The target is a YgiT-type zinc finger domain protein from Euryarchaeota.

Target sequence: MKCVICKHGELIPGVTSLLFEKNNSTVVIKSVPVHVCDNCGESYVPDETAEKIMALVESVEKQGIIIDVRNFSSEVPAVCS

Starting antibody Fv, numbered sequentially along each chain: VH: QVQLVQSGAEVKKPGSSVKVSCKASGGIIRVLAISWVRQAPGQGLEWMGWIDLIEGTTNYAQKFQGRVIITADESSNTAYMELNSLKSEDTAVYYCAKHLKELIVSKQKIEFIGFKIWGQGTMVTVSS VL: DIVLTQTPLSLPVSLGDQASISCRSSQSVVDSDGNTYLHWYLQKPGQSPKLLIYKVSNRLSGVPDRFSGSGSGTDFTLKISRVEAEDLGVYFCSQDLPSSPFTFGAGTKLELK

Co-folded model of the target and the binder:
């Protein structure tokens, strides 16, 4: 797969730590699986991983947690009513 | 992996309304950004609108503005599409779909790119 | 609305042939971020559409490498290097430019001669 930023490099597997801020919450997620461009160094979080990150950040902010630090989990968020 | 399961086929009379459900599993509806797309028999695909719960917005194609209502219920993890004032031309298969998402780390922004996961479709037949 | 015009509307082939499908947009599908929001789907009879290629040329995971997309500006092409039986069906291009309503081409039916 080709990098969409530089349009030259190939994407290779990697891991990274990411920090997200939403309102008063800071979420640090370690060991996130990414694809890294071997030419320009841009990192891409693929589809399902990005959705899990969105859900985690939304949940942390909704609970009013100021700071949350965790390792990435591939588990699907549960649906509660 | 995310799955989208839609409600069953419906037969409706002209002038009535239909409400199709789309239940998500393997992901939470709030982050999925659900679109609705229909396909009349033997015809192409027609985007109707979408709901984005994070932004709190709905957007409708102009053709359906005023007749379509797209909603979601987070507690049941289900999106809905309601189409009012049905006509025979509304006979179609109705699909819900979620976007492919990609986060480019340097941009710190998640982009929605096409429709990766589709529901199985709901046939709505409008006849007198 | 951005109109996507596909040609041909019907494409008869023999298995093993190369197939080429064109999609032309009525206006640019390039966003201010420089990305091109042009995608390709296959719909087999009785099935939901399936995303094959996104942003012109990126194959979704699990899509065979005999599928390739190309193009720029308003002119885009999907190619199949060696048509197989499971490739038969209707191909749609689509655009989902963030500033515009999402649209689809009318489709190209890939069918046996």
């Amino acid at each position: 797969m080709k990098c969409v930023i530089c349009k030259h490099g190939e994407l290779i597997p990697g891991v990274t730590s990411l920090l997200f801020e939403k309102n008063n919450s800071t979420v640090v997620i370690k060991s996130v699986p990414v694809h890294v461009c071997d030419n320009c160094g841009e990192s891409y979080v693929p589809d399902e991983t990005a959705e899990k990150i969105m859900a985690l950040v939304e949940s942390v902010e909704k609970q009013g947690i100021i700071i949350d630090v965790r390792n990435f989990s591939s588990e699907v968020p549960a649906v509660c009513s | 992996q995310v799955q989208l399961v839609q409600s069953g086929a419906e037969v409706k009379k002209p002038g009535s309304s239909v409400k199709v459900s789309c239940k998500a599993s393997g992901g939470i509806i709030r982050v999925l950004a659900i679109s609705w797309v229909r396909q009349a028999p033997g015809q192409g695909l027609e985007w109707m609108g979408w709901i984005d719960l994070i932004e709190g917005t709905t957007n409708y194609a102009q053709k359906f503005q005023g007749r379509v209502i797209i909603t979601a219920d987070e507690s049941s993890n289900t999106a809905y599409m309601e189409l009012n004032s049905l006509k025979s031309e509304d006979t179609a298969v109705y699909y819900c779909a979620k976007h492919l998402k990609e986060l480019i780390v340097s941009k710190q922004k998640i982009e929605f790119i096409g429709f990766k996961i589709w529901g199985q479709g709901t046939m709505v037949t409008v006849s007198s | 609305d951005i109109v996507l015009t596909q040609t041909p509307l019907s494409l008869p082939v023999s298995l093993g042939d190369q197939a080429s499908i064109s999609c032309r947009s009525s206006q640019s599908v390039v966003d201010s971020d420089g990305n091109t929001y042009l995608h390709w789907y296959l719909q087999k009879p009785g099935q939901s559409p399936k995303l094959l290629i996104y942003k012109v040329s990126n194959r979704l995971s699990g899509v065979p490498d005999r599928f390739s997309g190309s193009g720029s500006g308003t002119d885009f092409t999907l190619k199949i290097s060696r048509v197989e039986a499971e490739d038969l069906g209707v191909y749609f291009c689509s655009q989902d430019l963030p500033s515009s309503p999402f649209t689809f081409g009318a489709g190209t039916k890939l069918e046996l001669k």

All structures and binding effects described here come from prediction rather than measurement.

## Round 1: VH K101Q

VH K101, in CDR-H3, forms a salt bridge with target E51, rests against M54 and makes backbone hydrogen bonds to D47. Modeling suggests that with glutamine here, the binder retains about the same affinity.

Glutamine gives up the salt bridge and the M54 contact but keeps the backbone bonds and still touches E51, so the positive charge seems dispensable. The starting design remains the best design so far.

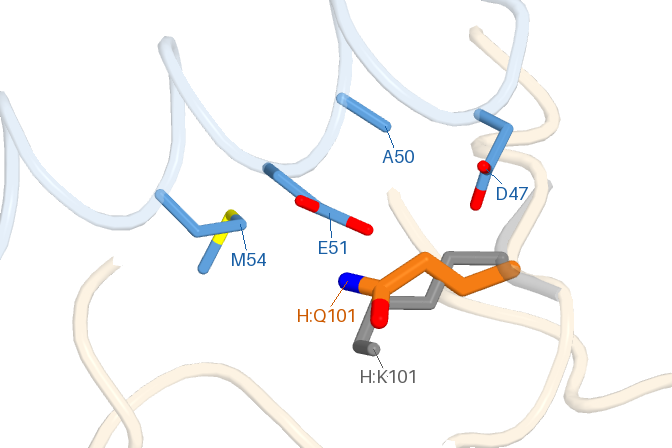
VH K101Q beside target D47, E51 and M54, with the old side chain gray, the new one orange and target residues blue. Here and below, any dashes link polar atoms that lie close in one sampled model; the discussion ignores those that don't recur across predictions.

## Round 2: VH V31P, L32K, L100F and I110L

In CDR-H1, VH V31 lies against target helix residues E51, M54 and A55, while VH L32 grazes E51. VH L100 and I110 touch target D47 and M54, respectively. With these mutations, recognition is predicted to deteriorate sharply.

No reliable bound structure emerges. Proline may distort CDR-H1, but any of the four could be responsible, and all are dropped.

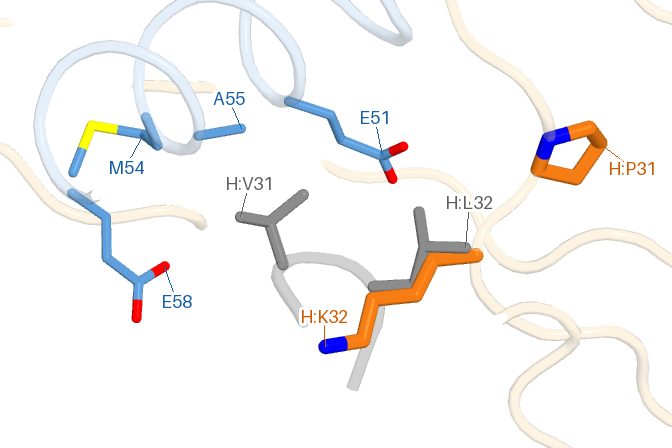
VH V31P and L32K near target E51, M54, A55 and E58.

## Round 3: VH I104S

VH I104 nestles among target I5, E42 and Y44. For the serine variant, predicted binding deteriorates severely.

The model cannot settle on a complex. Small, polar serine probably cannot replace the nonpolar surface that isoleucine buries against I5 and Y44, so isoleucine stays.

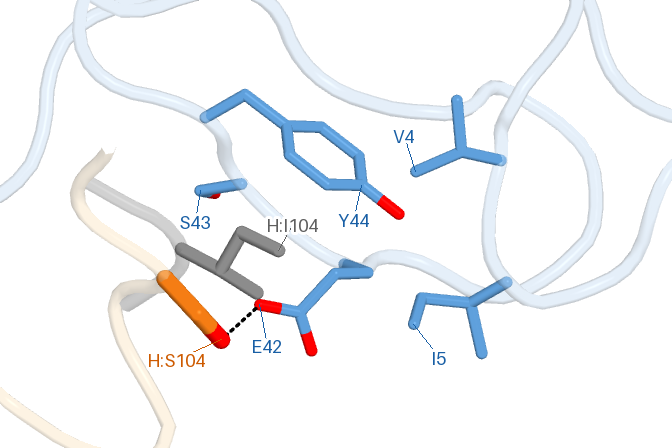
VH I104S among target I5, E42 and Y44.

## Round 4: VH L100D

VH L100 leans on target D47. Versus the best design so far, the aspartate variant is expected to be a far weaker binder.

It has no dependable pose and is discarded. The likely cause is repulsion from placing one carboxylate beside another.

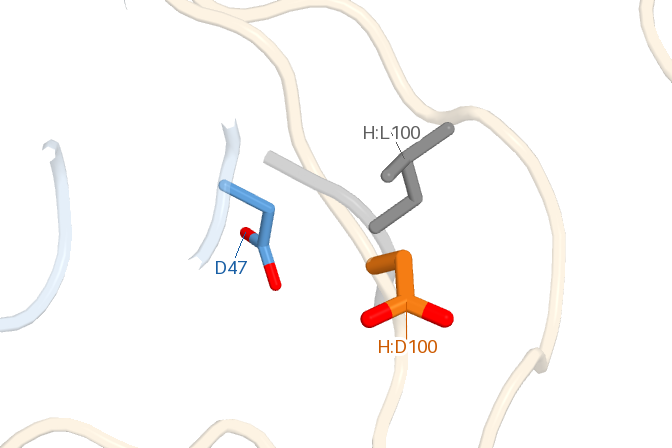
VH L100D next to target D47.

## Round 5: VH I54Q, L100V and F112N

VH I54, in CDR-H2, touches target E58, VH L100 touches target D47, and VH F112 has no steady target contact. The predicted binding outcome is a loss.

Glutamine gains a hydrogen bond to E58, valine still reaches D47, and asparagine stays off the target. These contacts do not explain the decline, and the set is left behind.

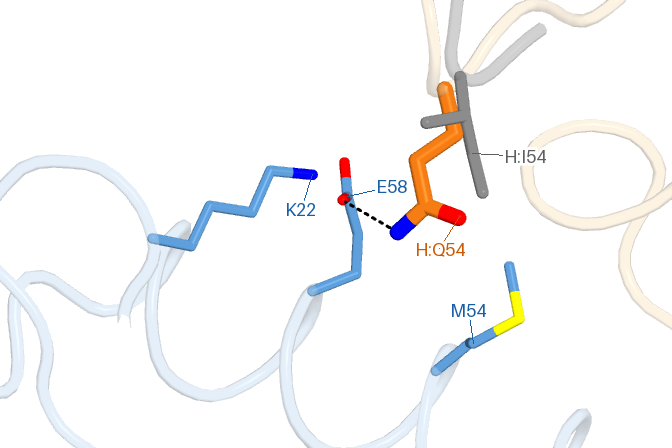
VH I54Q with target K22, M54 and E58.

## Round 6: VH L100R and K101Q, VL P98D

VH L100 and K101 together cover target D47, E51 and M54, while VL P98 makes no lasting contact. Modeling suggests that affinity stays about level, so the best design so far stands.

Arginine lies against D47 without forming a salt bridge, and glutamine behaves as in round 1. VH position 100 apparently need not be hydrophobic, at least in this combination.

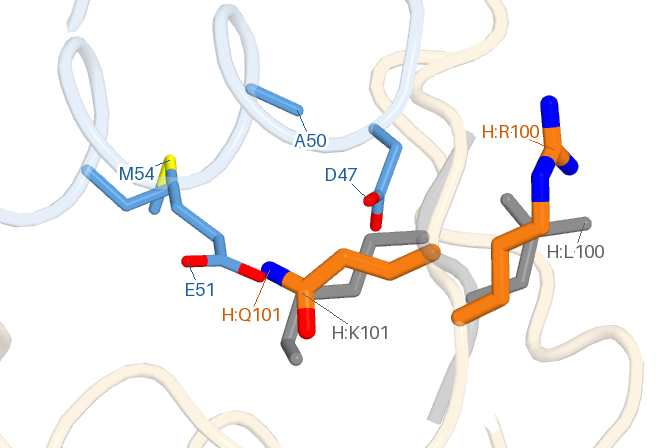
VH L100R and K101Q facing target D47, E51 and M54.

## Round 7: VH G27Y, L103R and I110M, VL R59N

VH L103 sits on target F20 and V45 and pairs with the V45 backbone. VH I110 meets target M54, VL R59 brushes target M1, and VH G27 has no stable contact. Should these mutations be made, recognition is expected to deteriorate greatly.

No convincing complex is found, and none is kept. Putting charged arginine on the hydrophobic F20 and V45 patch is a plausible cause, though it is not tested alone.

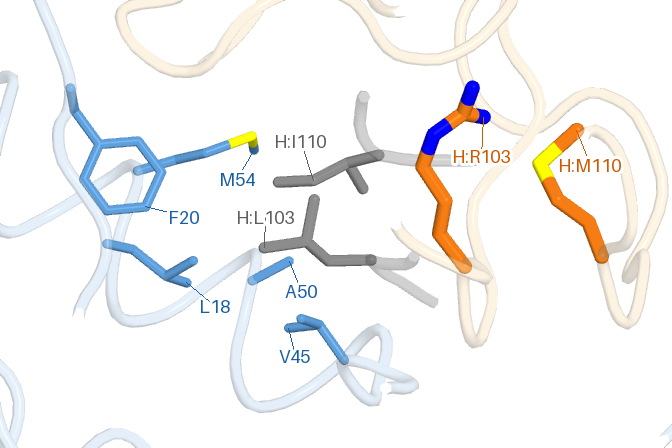
VH L103R and I110M near target F20, V45 and M54.

## Round 8: VH K101V

Valine replaces the lysine that bonds to target D47 and E51 and touches M54. For this variant, computed binding deteriorates, so lysine stays.

Valine still touches E51 but loses the salt bridge, the M54 contact and the backbone-to-backbone bond with D47. Glutamine shed the first two without penalty, which suggests that the backbone bond matters and that beta-branched valine disturbs it.

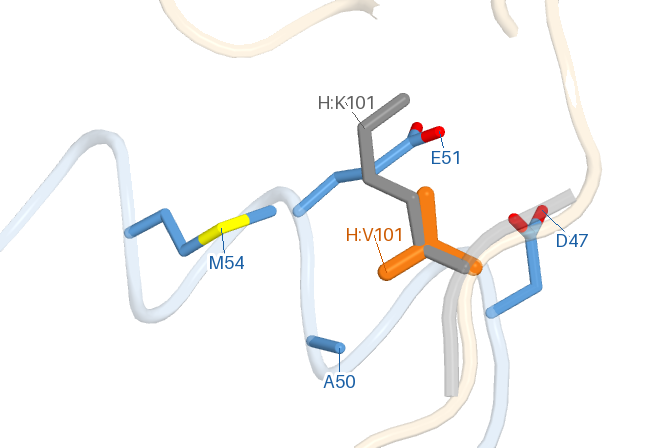
VH K101V beside target D47, E51 and M54.

## Round 9: VH K98M and I110L, VL N58I

VH K98 forms salt bridges with target D47 and E51. VH I110 contacts target M54, and VL N58 skims target K2 and V4. Versus the best design so far, this variant is predicted to be much the weaker binder.

Its placement is uncertain, and it is set aside. Removing the lysine that serves two acidic residues is the leading suspect, although the other mutations may contribute.

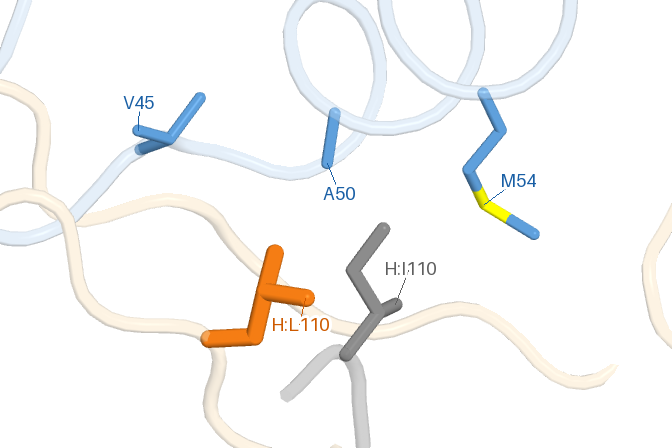
VH I110L, laid onto the earlier design's pose, with target V45, A50 and M54.

## Round 10: VH L103Y

VH L103 covers target F20 and V45. With tyrosine there, the predicted binding outcome is a gain, making this the best design so far.

Tyrosine keeps both contacts and the backbone bond to V45, and elsewhere VL N58 settles against target M1. The larger aromatic ring probably fills the hydrophobic patch more fully.

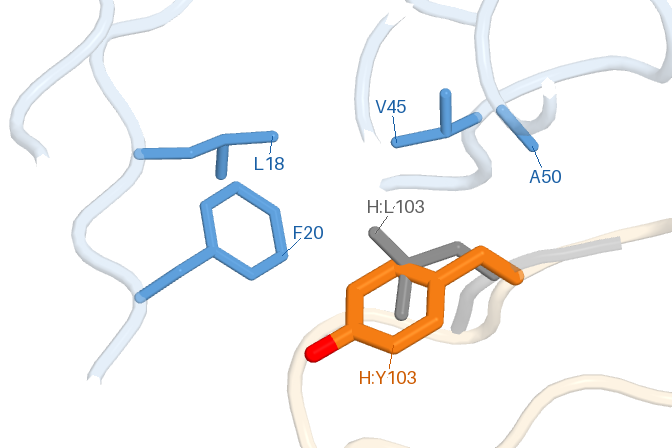
VH L103Y against target L18, F20, V45 and A50.

## Round 11: VH R30K, L100Q and K101H

VH R30 forms a salt bridge with target E58, close to the like charges of K22 and K62. VH L100 and K101 engage target D47, E51 and M54. Modeling suggests that the mutated binder loses a great deal of affinity, so the set is dropped.

Lysine keeps the E58 bridge and glutamine still touches D47, but histidine loses the E51 bridge and the backbone bonds to D47. As in round 8, a loosened backbone may be to blame.

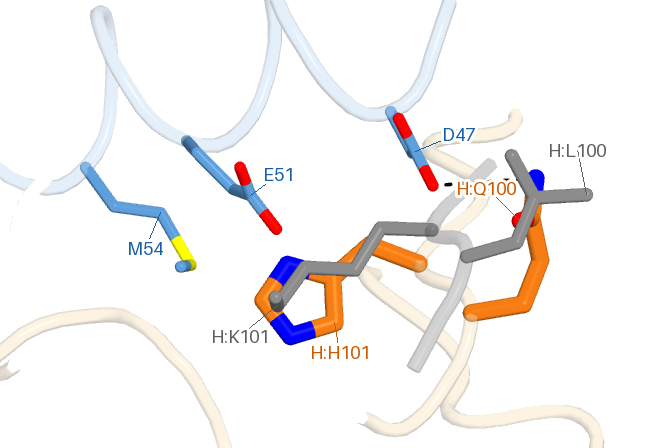
VH L100Q and K101H near target D47, E51 and M54.

## Round 12: VH L100K

Lysine replaces the leucine resting on target D47. With this mutation, recognition is predicted to deteriorate, and leucine stays.

Lysine touches D47 but forms no salt bridge. VH K116 also loses its packing against D47, as does VL N58 against target M1. An opposite charge nearby is evidently not enough, perhaps because the geometry does not allow pairing.

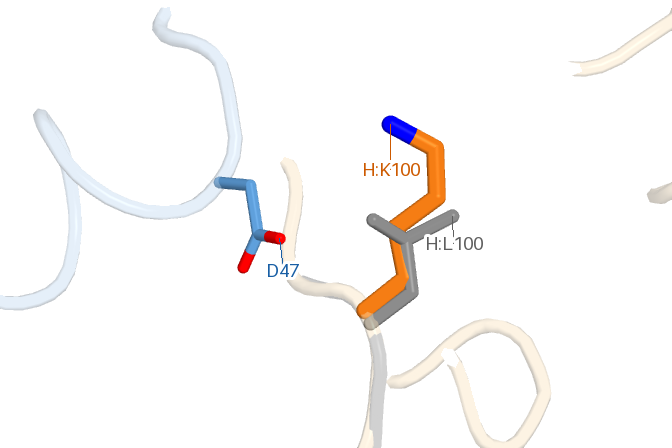
VH L100K next to target D47.

## Round 13: VH L100H, Y103Q and K107L

VH L100 contacts target D47, VH Y103 covers target F20 and V45, and VH K107 lies against target I5. For this variant, modeled binding deteriorates steeply.

No trustworthy pose results, and nothing carries forward. Trading the aromatic ring for polar glutamine may leave the hydrophobic patch poorly covered, but the three effects cannot be separated.

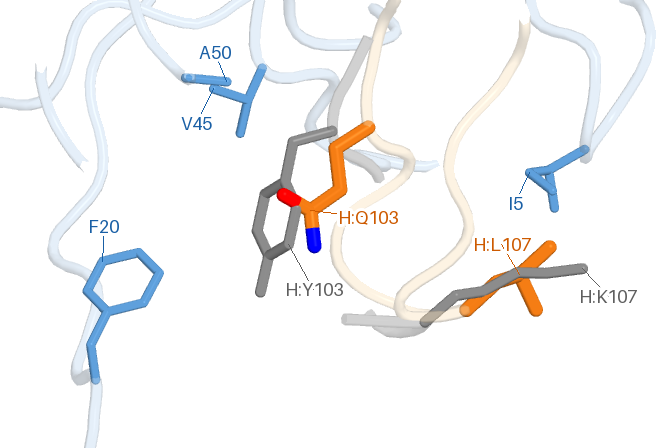
VH Y103Q and K107L with target I5, F20 and V45.

## Round 14: VH K101H, I110L and E111Y

VH K101 bonds to target D47 and E51, VH I110 touches target M54, and VH E111 has no regular partner on the target. Versus the best design so far, this variant is predicted to be the stronger binder, and all three mutations are kept.

Unlike in round 11, histidine preserves the backbone bonds to D47, and it packs against D47 and E51. VH L110 holds target M54, now joined by VH Y103. Removing a negative charge near an acidic target may also help, though no single mutation can take the credit.

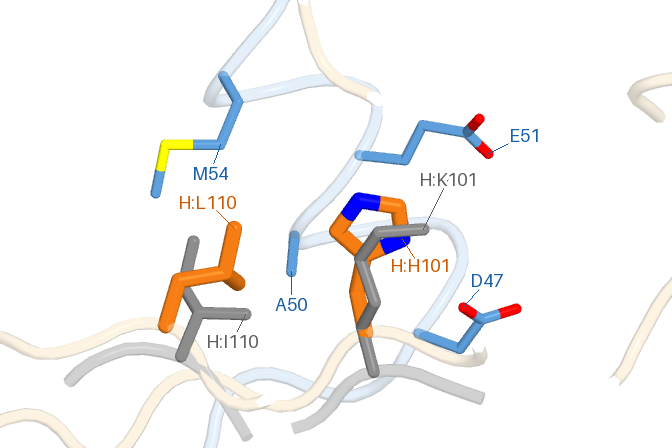
VH K101H and I110L beside target D47, A50, E51 and M54.

## Round 15: VH L100Q, H101L and F115M, VL N35H

VH L100 touches target D47, and VH H101 touches target D47 and E51. VH F115 makes no steady contact, and VL N35 just reaches target V4. The computed binding outcome is a gain, and this becomes the best design so far.

Glutamine stays on D47, while leucine keeps the backbone bonds and fits against target A50 and E51. VL H35 now rests on V4. The added packing could explain the gain, but the mutations are only tested as a group.

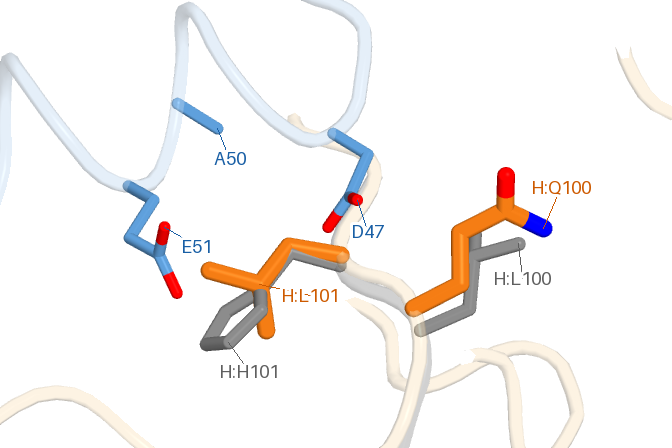
VH L100Q and H101L facing target D47, A50 and E51.

## Round 16: VH Y103L and I104T, VL P98Q

VH Y103 covers target F20 and V45, VH I104 meets target I5, E42 and Y44, and VL P98 has no stable contact. Modeling suggests that the binder loses much of its affinity, so the mutations are discarded.

Leucine holds V45 but misses F20, and threonine retains only Y44. VH L101 also loses its backbone pairing with target D47. Shrinking two neighboring hydrophobic side chains likely loosens the loop.

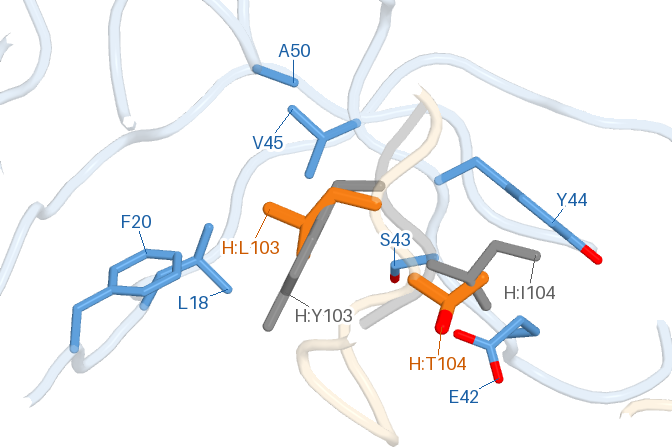
VH Y103L and I104T with target F20, E42, Y44 and V45.

## Round 17: VH Y103F, I104K, L110M and K116V

VH Y103 and I104 cover the same two patches, VH L110 touches target M54, and VH K116 forms a salt bridge with target D47. Should these mutations be made, recognition is expected to deteriorate drastically.

The model finds no clear binding mode, and the set is dropped. A charge in place of VH I104 and the removal of the salt bridge are both plausible causes.

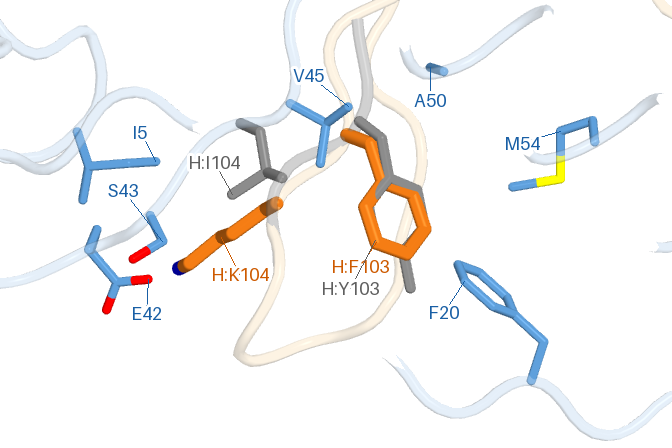
VH Y103F and I104K near target I5, F20, E42 and V45.

## What this target wants

The best design overall comes from round 15 and is predicted to bind far better than the start. It carries VH L100Q, K101L, L103Y, I110L, E111Y and F115M, plus VL N35H.

Final sequence: VH: QVQLVQSGAEVKKPGSSVKVSCKASGGIIRVLAISWVRQAPGQGLEWMGWIDLIEGTTNYAQKFQGRVIITADESSNTAYMELNSLKSEDTAVYYCAKHQLEYIVSKQKLYFIGMKIWGQGTMVTVSS VL: DIVLTQTPLSLPVSLGDQASISCRSSQSVVDSDGHTYLHWYLQKPGQSPKLLIYKVSNRLSGVPDRFSGSGSGTDFTLKISRVEAEDLGVYFCSQDLPSSPFTFGAGTKLELK

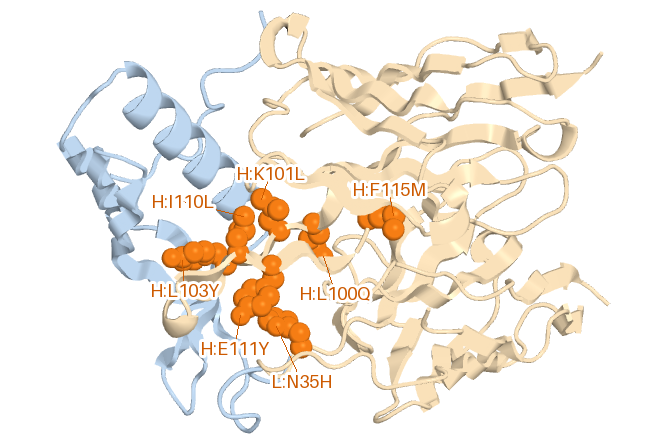
The final complex, with the target pale blue, the binder pale orange and side chains that differ from the start as orange spheres.

The predictions favor a CDR-H3 whose backbone pairs with the target, joining VH positions 101, 103 and 105 to target D47, V45 and S43. Along this stretch, they favor tyrosine at VH 103 over target F20 and V45, and isoleucine at VH 104 against target I5 and Y44. VH 101 can do without its charge, with leucine or histidine serving in the improved designs, provided the backbone pairing survives.

Around that core, the favored design keeps VH K98 and K116 on target D47, with K98 also bridging to target E51, and VH R30 on target E58. Nonpolar VH V31 and L110 cover target M54, and VL H35 adds contact with target V4.

The predictions argue against aspartate or lysine at VH 100, valine at VH 101 and serine at VH 104. On the weaker evidence of combined mutations, they also discourage arginine or glutamine at VH 103, threonine or lysine at VH 104, and removing the lysines that pair with target D47.